# Designing a nanobody against a DUF721 protein

The target is a DUF721 domain-containing protein from unclassified Candidatus Omnitrophota. The binding site spans several strands, their adjoining loops and a neighboring helix.

Target sequence: MPKPIGELLPKVLAHTTEQHRRLLEVQQRWTKAAGKDAAEHTKVVAFRRGVLYVQADDSGSSYALHLEAPQILKRLNAGRPDQRIQDLIVRPG

Starting nanobody: QVQLVESGGGLVQVGGSLRLSCVVSGSIPSVYIMGWYRQAPGKRREMVADIYHHSGADYAGSVKGRFTISRDNAKKTSYLQMNNVKPEDTGVYYCRLESFDEYWGQGTQVTVSS

The predicted pose of the binder on its target:
């Protein structure tokens, strides 16, 4: 295991913490936004620069999520104009 | 692997127009974001425009209203229409593709002359 870098960059830590908090928030809402069937076969793995990164169990689940992405984004963004999610990128695996 | 090839760079007069193209080939992801970035000598590479797969586009403040990014997914091509160019627009323009991985083109030089 690499050593911790240690004690520099409170600004970097704050940025990383905010991205992690936003990731956890989206993960909490994922099942409702994507639907139960899609959520069982997908996992939100990152959120950065306004873009969600989602991993699907297989190519079929990945393609299905791709087709649903505009509606999923609409549900995730509803009532959250200051937290807009710009895009959703999905891959199998 | 993904390959990006920019074209359309060259010399343009202040106030003029230029259109850049970026053709994507190889093992292209089904979902991806296209972008244009630029770098002037001695400066950091900066974002110019991004165009999302499922939504619209974002622009750097310095180019908003003058530049337009677009994409043709059937041709796997991104375009940057540069209007009313200024001397500060001079630089190497790079095409960027973002999916889980990030890919860059080789760059195309744009030089704005008075």
């Amino acid at each position: 295991m690499p050593k911790p870098i240690g004690e520099l960059l409170p600004k970097v830590l704050a940025h990383t913490t905010e991205q992690h908090r936003r990731l956890l928030e989206v993960q909490q809402r994922w099942t409702k936004a994507a639907g139960k069937d899609a959520a069982e076969h997908t996992k939100v793995v990152a959120f950065r620069r306004g873009v969600l990164y989602v991993q699907a169990d297989d190519s079929g689940s990945s393609y299905a999520l791709h087709l649903e992405a505009p509606q999923i984004l609409k549900r995730l963004n509803a009532g959250r104009p200051d937290q807009r999610i710009q895009d959703l990128i999905v891959r199998p695996g | 692997q993904v390959q990006l090839v920019e074209s359309g760079g060259g010399l343009v007069q202040v106030g003029g127009s230029l259109r850049l193209s970026c053709v994507v080939s190889g093992s292209i992801p089904s979902v991806y974001i296209m972008g244009w970035y630029r770098q002037a000598p001695g400066k950091r590479r900066e974002m110019v425009a991004d165009i999302y797969h499922h939504s619209g586009a974002d622009y750097a403040g310095s180019v908003k209203g003058r530049f337009t990014i677009s994409r043709d997914n059937a041709k796997k091509t991104s375009y940057l229409q540069m209007n009313n160019v200024k001397p500060e627009d001079t630089g190497v323009y790079y095409c960027r593709l973002e999916s889980f991985d990030e890919y860059w083109g080789q760059g195309t030089q744009v030089t704005v002359s008075s």

All structures and effects described here come from computational prediction, and none has been confirmed by experiment. Residues are numbered sequentially along each chain, without an antibody numbering scheme. Each variant is built from and compared with the reference, meaning the best design so far.

## His54Leu and Asp58Tyr

In the binder's CDR2 loop, His54 hydrogen-bonds to target His66, Asp87 and the Leu88 backbone, while Asp58 grazes target Gln86. What happens with leucine and tyrosine in their places?

The predicted effect is negative. Tyr58 gains a hydrogen bond to Gln86, but leucine cannot make histidine's side-chain bonds, which may outweigh that gain.

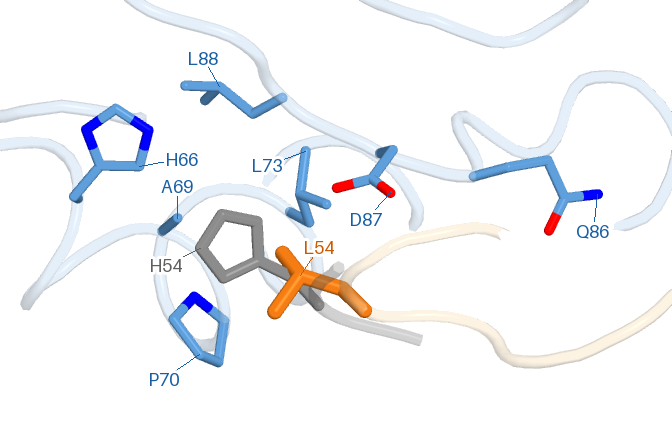
His54Leu near target His66, Ala69 and Asp87, with the old side chain gray, the new one orange and target residues blue. In every panel, a dashed line is a polar contact in that particular model; some don't hold up in repeat predictions, and the text doesn't count them.

## Val31Thr

Binder Val31, in CDR1, rests against target His66 and Ile89. Does swapping one methyl group for a hydroxyl matter?

Predicted affinity rises, and this variant becomes the reference. Thr31 keeps both contacts and adds a hydrogen bond to the target's Val90 backbone, the likely source of the gain.

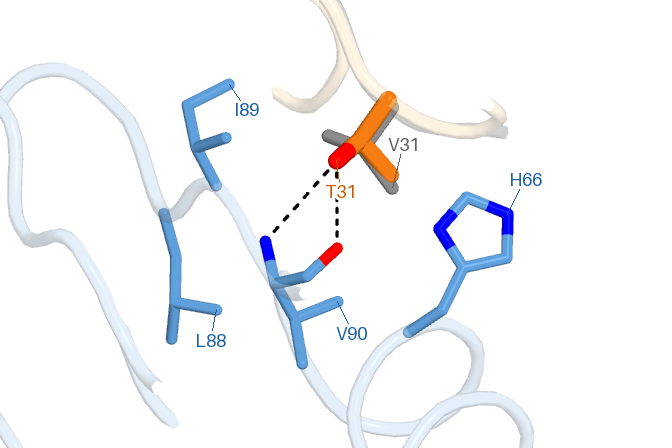
Val31Thr beside target His66, Ile89 and Val90.

## His53Phe and Glu98Asp

Binder His53 bonds through its backbone to target Asp87. In CDR3, Glu98 forms a salt bridge with target Arg49 and a hydrogen bond with target Tyr53. How do a nonpolar ring and a shorter acid fare?

They score above the reference, and both are carried forward. Phe53 adds packing against target His66, while Asp98 gives up the salt bridge but both bonds to and leans on Tyr53. Either new contact could be responsible.

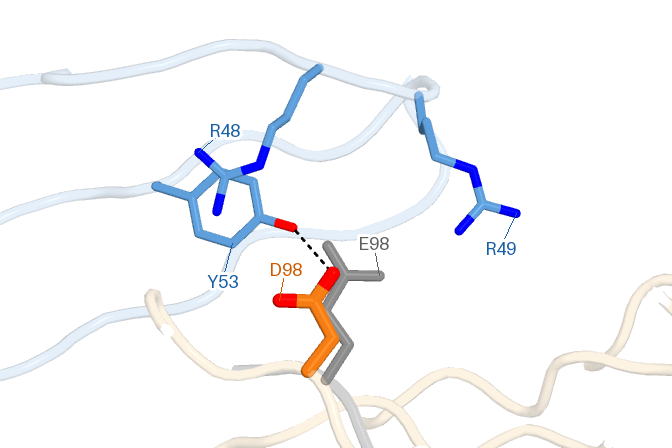
Glu98Asp with target Arg48, Arg49 and Tyr53.

## Tyr52Thr and Arg96Glu

Binder Tyr52, in CDR2, lies against target Gln86 and Asp87, and CDR3's Arg96 sits near the similarly charged target Arg49. What follows from shrinking the first and reversing the charge of the second?

A large predicted loss follows, and the binder can no longer be placed reliably. Losing the ring's packing may contribute, but the two changes cannot be separated.

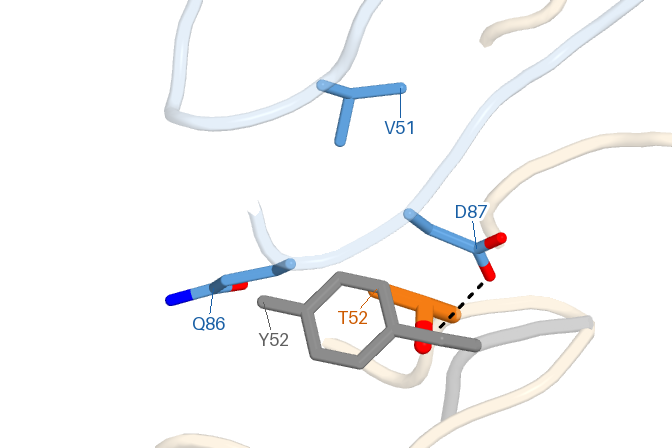
Tyr52Thr near target Val51, Gln86 and Asp87.

## Thr31Asp and Asp98Ala

Binder Thr31 touches target His66 and bonds to the Val90 backbone, while Asp98 engages target Tyr53. Suppose CDR1 gains an acid and CDR3 loses one?

The variant scores below the reference. Asp31 hydrogen-bonds to His66 but lets go of Val90, and Ala98 makes no lasting contact. Either missing bond could explain the loss.

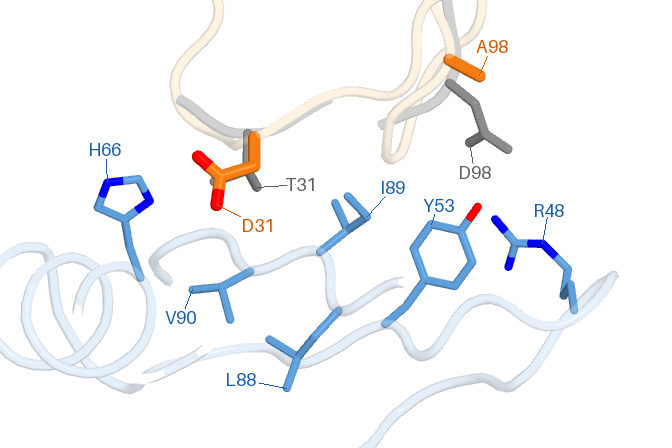
Thr31Asp and Asp98Ala with target Tyr53, His66 and Val90.

## Tyr52Trp

Would a larger ring suit the place where binder Tyr52 meets target Gln86 and Asp87?

Predicted affinity falls. Trp52 reaches target Val51 but leaves Asp87, and binder Thr31 loses its bond to Val90. The extra bulk seems to shift how the neighboring loops sit.

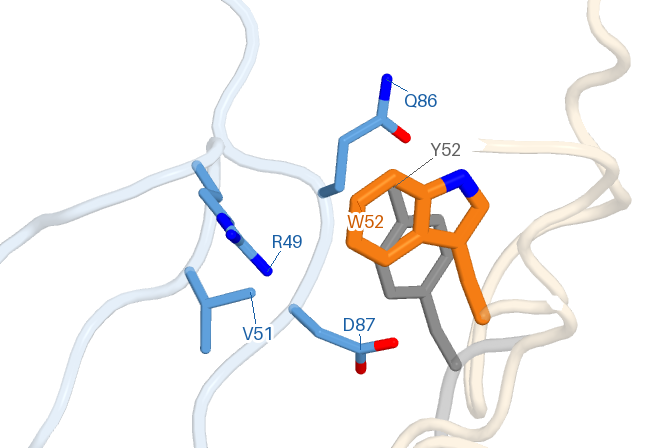
Tyr52Trp among target Val51, Gln86 and Asp87.

## Ser30Arg

Binder Ser30, in CDR1, only brushes target Ser62 and Val90. What does a long, positive side chain do here?

It brings a predicted loss. Arg30 packs against target Tyr63 and His66, but hydrogen bonds from binder Thr31 to Val90 and from His54 to His66 disappear. The new packing apparently fails to repay them.

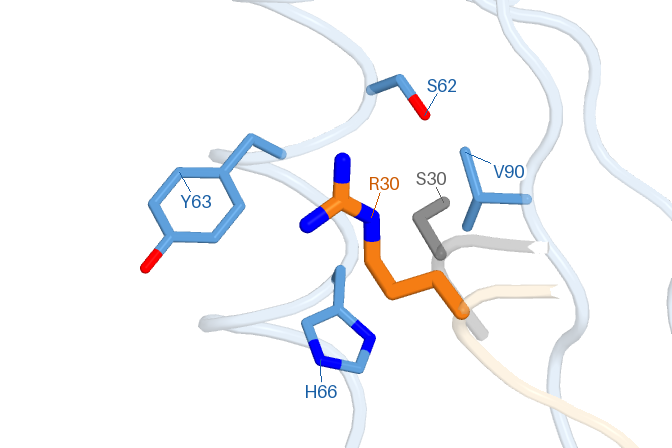
Ser30Arg near target Ser62, Tyr63 and His66.

## Thr31Asp and Asp98Glu

Binder Thr31 still contacts target His66 and Val90, and Asp98 contacts target Tyr53. What if aspartate at 31 comes with a longer acid at 98?

The predicted effect is negative. Glu98 forms salt bridges with target Arg48 and Arg49, yet Asp31 lacks the Val90 bond, and binder His54 loses bonds to His66 and Asp87. Those losses may outweigh the charge pairing.

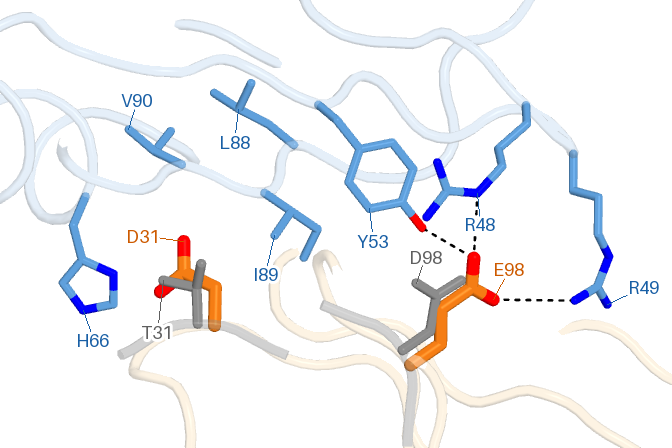
Thr31Asp and Asp98Glu with target Arg48, Arg49, His66 and Val90.

## Thr31Tyr and His54Gln

Binder Thr31 bonds to target Val90, and His54 to target His66, Asp87 and Leu88. Can tyrosine and glutamine take over these roles?

The variant scores far below the reference. Tyr31 only leans on His66, and Gln54 lies along the target helix at Ala69, Pro70 and Leu73. Neither side chain hydrogen-bonds to the target, which plausibly accounts for the drop.

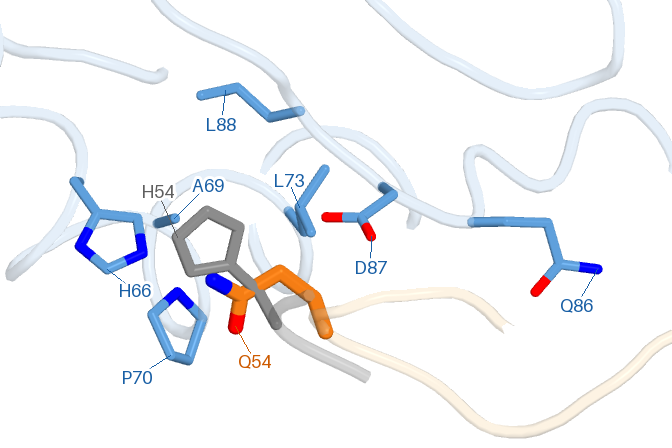
His54Gln beside target Ala69, Pro70, Leu73 and Asp87.

## Tyr52Glu and Phe53Glu

The binder's Tyr52 ring covers target Gln86 and Asp87, and its Phe53 ring meets His66. How does the site receive two acids instead?

Predicted affinity falls sharply, and no dependable binding arrangement emerges. A likely cause is lost aromatic packing combined with negative charge close to Asp87.

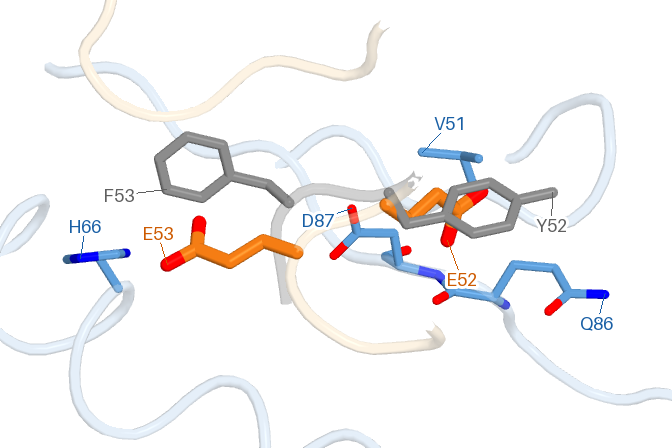
Tyr52Glu and Phe53Glu, laid onto the earlier design's pose, near target His66, Gln86 and Asp87.

## Thr31Glu and Ala57Thr

Binder Thr31 contacts target His66 and Val90, whereas Ala57 in CDR2 has no stable partner on the target. What comes of glutamate and threonine here?

The result is a predicted gain, and both changes enter the reference. Glu31 hydrogen-bonds to both His66 and the Val90 backbone and packs against Ile89 and Val90. Binder Ser99 gains a backbone bond to target Arg48, although His54 loses bonds to His66 and Asp87. Glutamate's reach is a plausible explanation, but Thr57, still out of contact, could help indirectly.

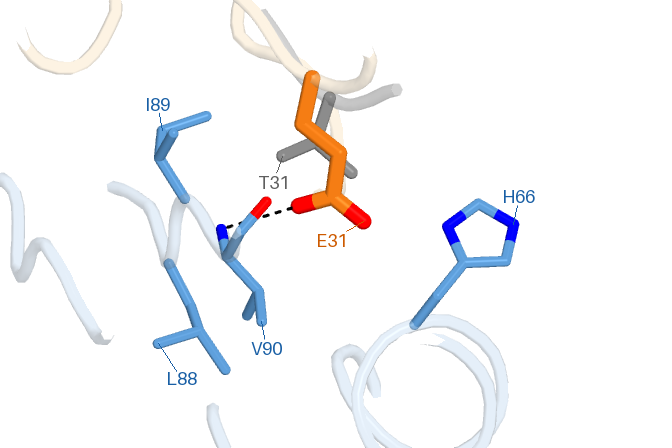
Thr31Glu with target His66, Ile89 and Val90.

## Ser55Asn and Phe100Ser

Binder Ser55, in CDR2, bonds to the target's Gln86 backbone. CDR3's Phe100 nestles among target Val45, Tyr53, Val54, Ile89, Val90 and Arg91. Will asparagine and serine serve?

The predicted effect is strongly negative, leaving the binder's placement uncertain. Serine probably cannot fill the largely hydrophobic pocket, though Asn55 may share the blame.

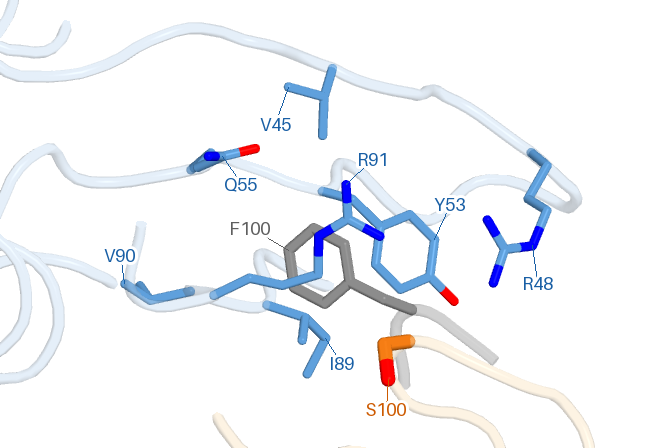
Phe100Ser among target Val45, Tyr53, Ile89 and Arg91.

## Tyr32Arg

Binder Tyr32, in CDR1, makes only glancing contact with target Ile89. How much does arginine alter things?

It brings a large predicted loss. Arg32 touches Ile89 just as lightly, so its own contacts do not explain this. Binder Asp98 loses a salt bridge that it makes with target Arg49 in the current reference, and Ser99 loses its Arg48 bond. Perhaps the tyrosine supports the shape of the loops.

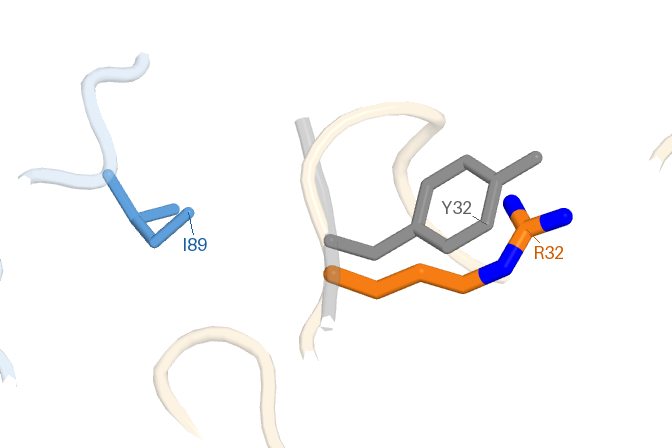
Tyr32Arg beside target Ile89.

## Phe100Pro

Binder Phe100 fills its pocket on the target strands and bonds through its backbone to Arg48. Can proline's compact ring stand in?

The variant scores below the reference. Pro100 keeps the backbone bond and touches target Tyr53 and Arg91, but loses Val45, Val54, Ile89 and Val90. It appears too small for the pocket.

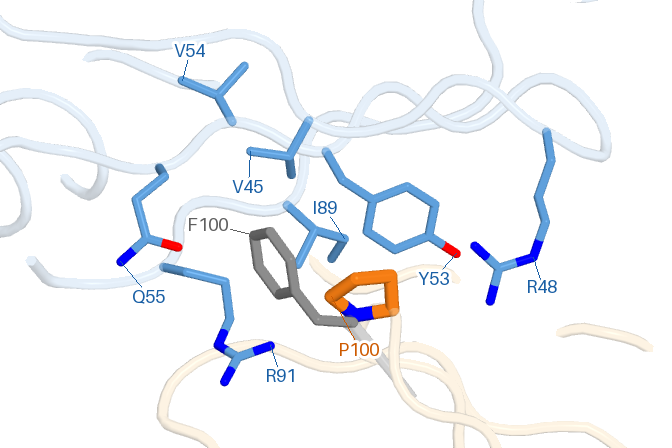
Phe100Pro with target Arg48, Tyr53 and Arg91.

## Arg96Val and Asp98Glu

Binder Arg96 remains near target Arg49, while Asp98 now pairs with Arg48 and Arg49 and bonds to target Tyr53. What if the positive charge goes and the acid lengthens?

Predicted affinity is essentially unchanged, so the reference stays. Val96 has no persistent target contact, and Glu98 keeps only the Arg49 bridge. Relief from repulsion may offset the lost bonds.

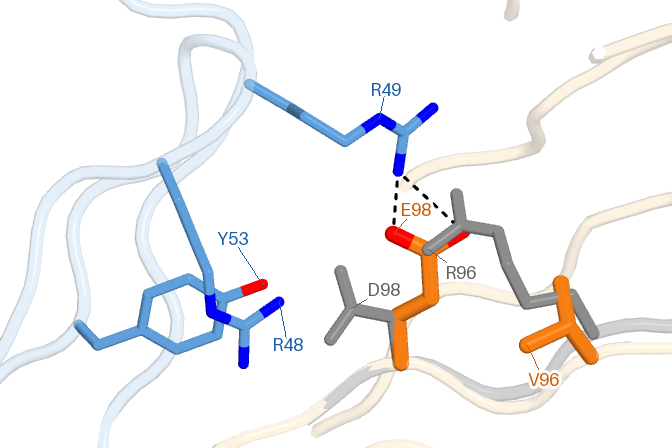
Arg96Val and Asp98Glu near target Arg48, Arg49 and Tyr53.

## Glu31Val

Binder Glu31 links target His66 to the Val90 backbone. How does the original valine perform in this setting?

Predicted affinity falls. Val31 merely rests on His66, and binder Asp98 loses its salt bridges. Because this change comes alone, it supports a contribution from glutamate itself, probably through its hydrogen bonds.

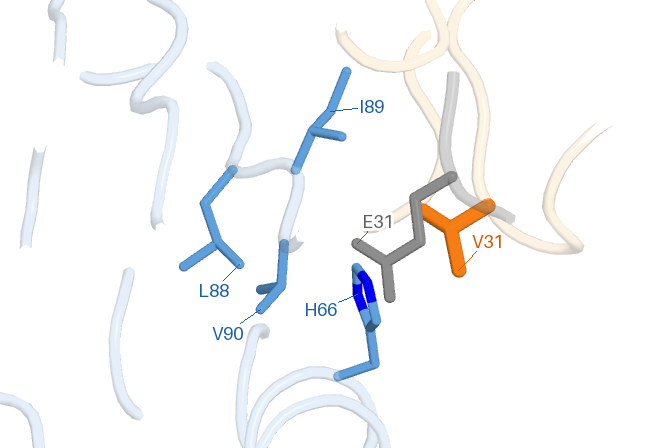
Glu31Val beside target His66, Ile89 and Val90.

## Phe53Gln and Ser99Tyr

Binder Phe53 lies against target His66, and Ser99 makes a backbone bond to target Arg48. What happens when CDR2 loses a ring and CDR3 gains one?

Together they give a predicted loss. Gln53 touches target Ile89 instead of His66, while Tyr99 meets Ile89 and Arg91 but drops the Arg48 bond. Either exchange could be the costly one.

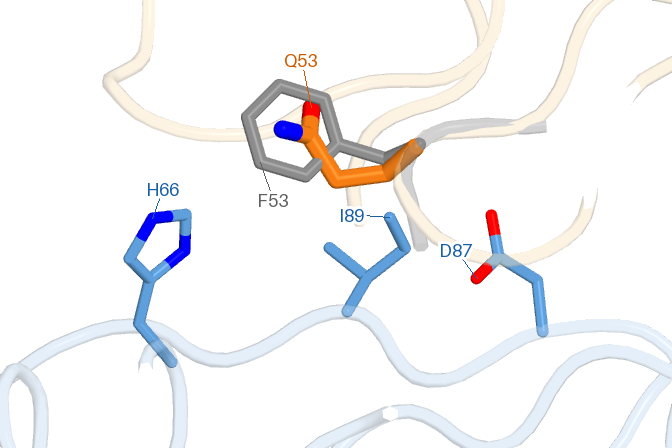
Phe53Gln with target His66, Asp87 and Ile89.

## His54Ser

Binder His54 now packs against target His66 and Ala69, with a backbone bond to Asp87. Would a small polar side chain do the job?

The variant scores far below the reference. Ser54 keeps the backbone bond and adds a side-chain bond to Asp87, but no longer touches the helix. That packing seems more valuable than the added bond.

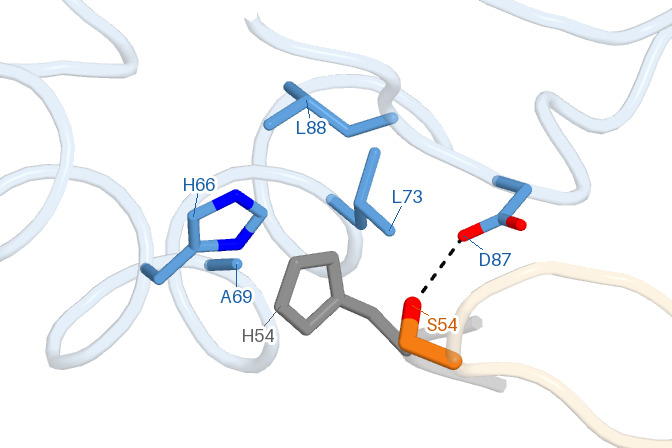
His54Ser near target His66, Ala69 and Asp87.

## Glu31Asp and Glu102Phe

Binder Glu31 engages target His66, Ile89 and Val90, and CDR3's Glu102 forms a salt bridge with target Arg49. What results from shortening one acid and making the other aromatic?

The predicted effect is negative. Asp31 keeps both hydrogen bonds but no longer packs against Val90, and Phe102 has no steady partner. The missing salt bridge, the shorter reach or both may be responsible.

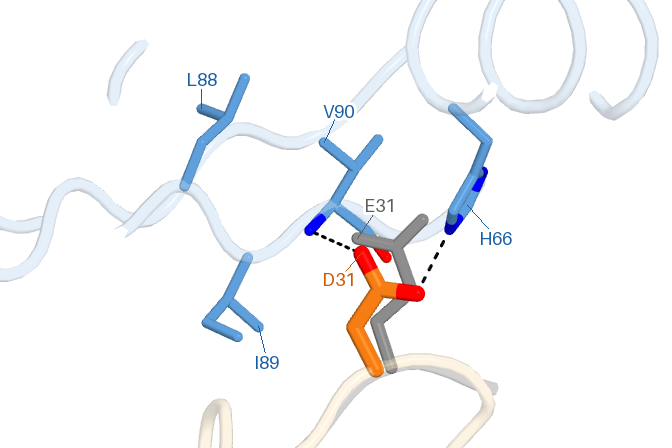
Glu31Asp with target His66, Ile89 and Val90.

## Val31Glu, His53Phe, Ala57Thr and Glu98Asp together

The best design carries these four changes from the start. It scores far above the starting nanobody, and its interface is predicted with confidence.

Final sequence: QVQLVESGGGLVQVGGSLRLSCVVSGSIPSEYIMGWYRQAPGKRREMVADIYFHSGTDYAGSVKGRFTISRDNAKKTSYLQMNNVKPEDTGVYYCRLDSFDEYWGQGTQVTVSS

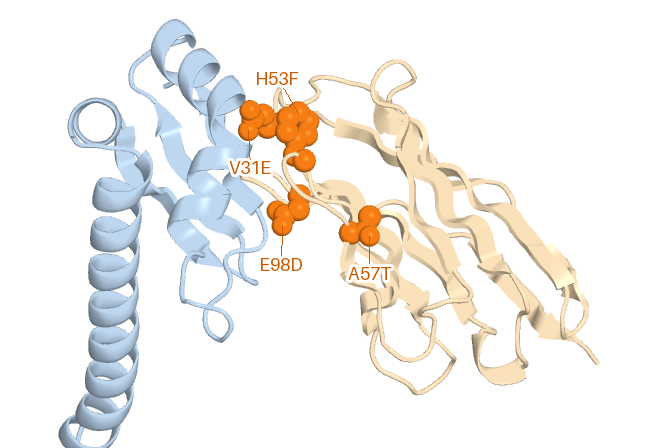
The final complex, with the target pale blue, the binder pale orange and side chains that differ from the start as orange spheres.

So what does this target want from a binder? In CDR1, the predictions favor glutamate at 31, reaching both target His66 and the Val90 backbone, with Tyr32 retained beside it. In CDR2, they favor Tyr52 against target Gln86 and Asp87, and Phe53 and His54 against the helix, with the loop's backbone bonded to Asp87. In CDR3, they favor a large hydrophobic ring, Phe100, in the pocket on the strands, flanked by acids at 98 and 102 facing the target's arginines. Support for Phe53 and those two acids comes only from paired changes.

The predictions argue against acids at both 52 and 53, tryptophan at 52, arginine at 30 or 32, and small side chains at 54 or 100. They also caution against adding a contact in one loop at the expense of hydrogen bonds in another.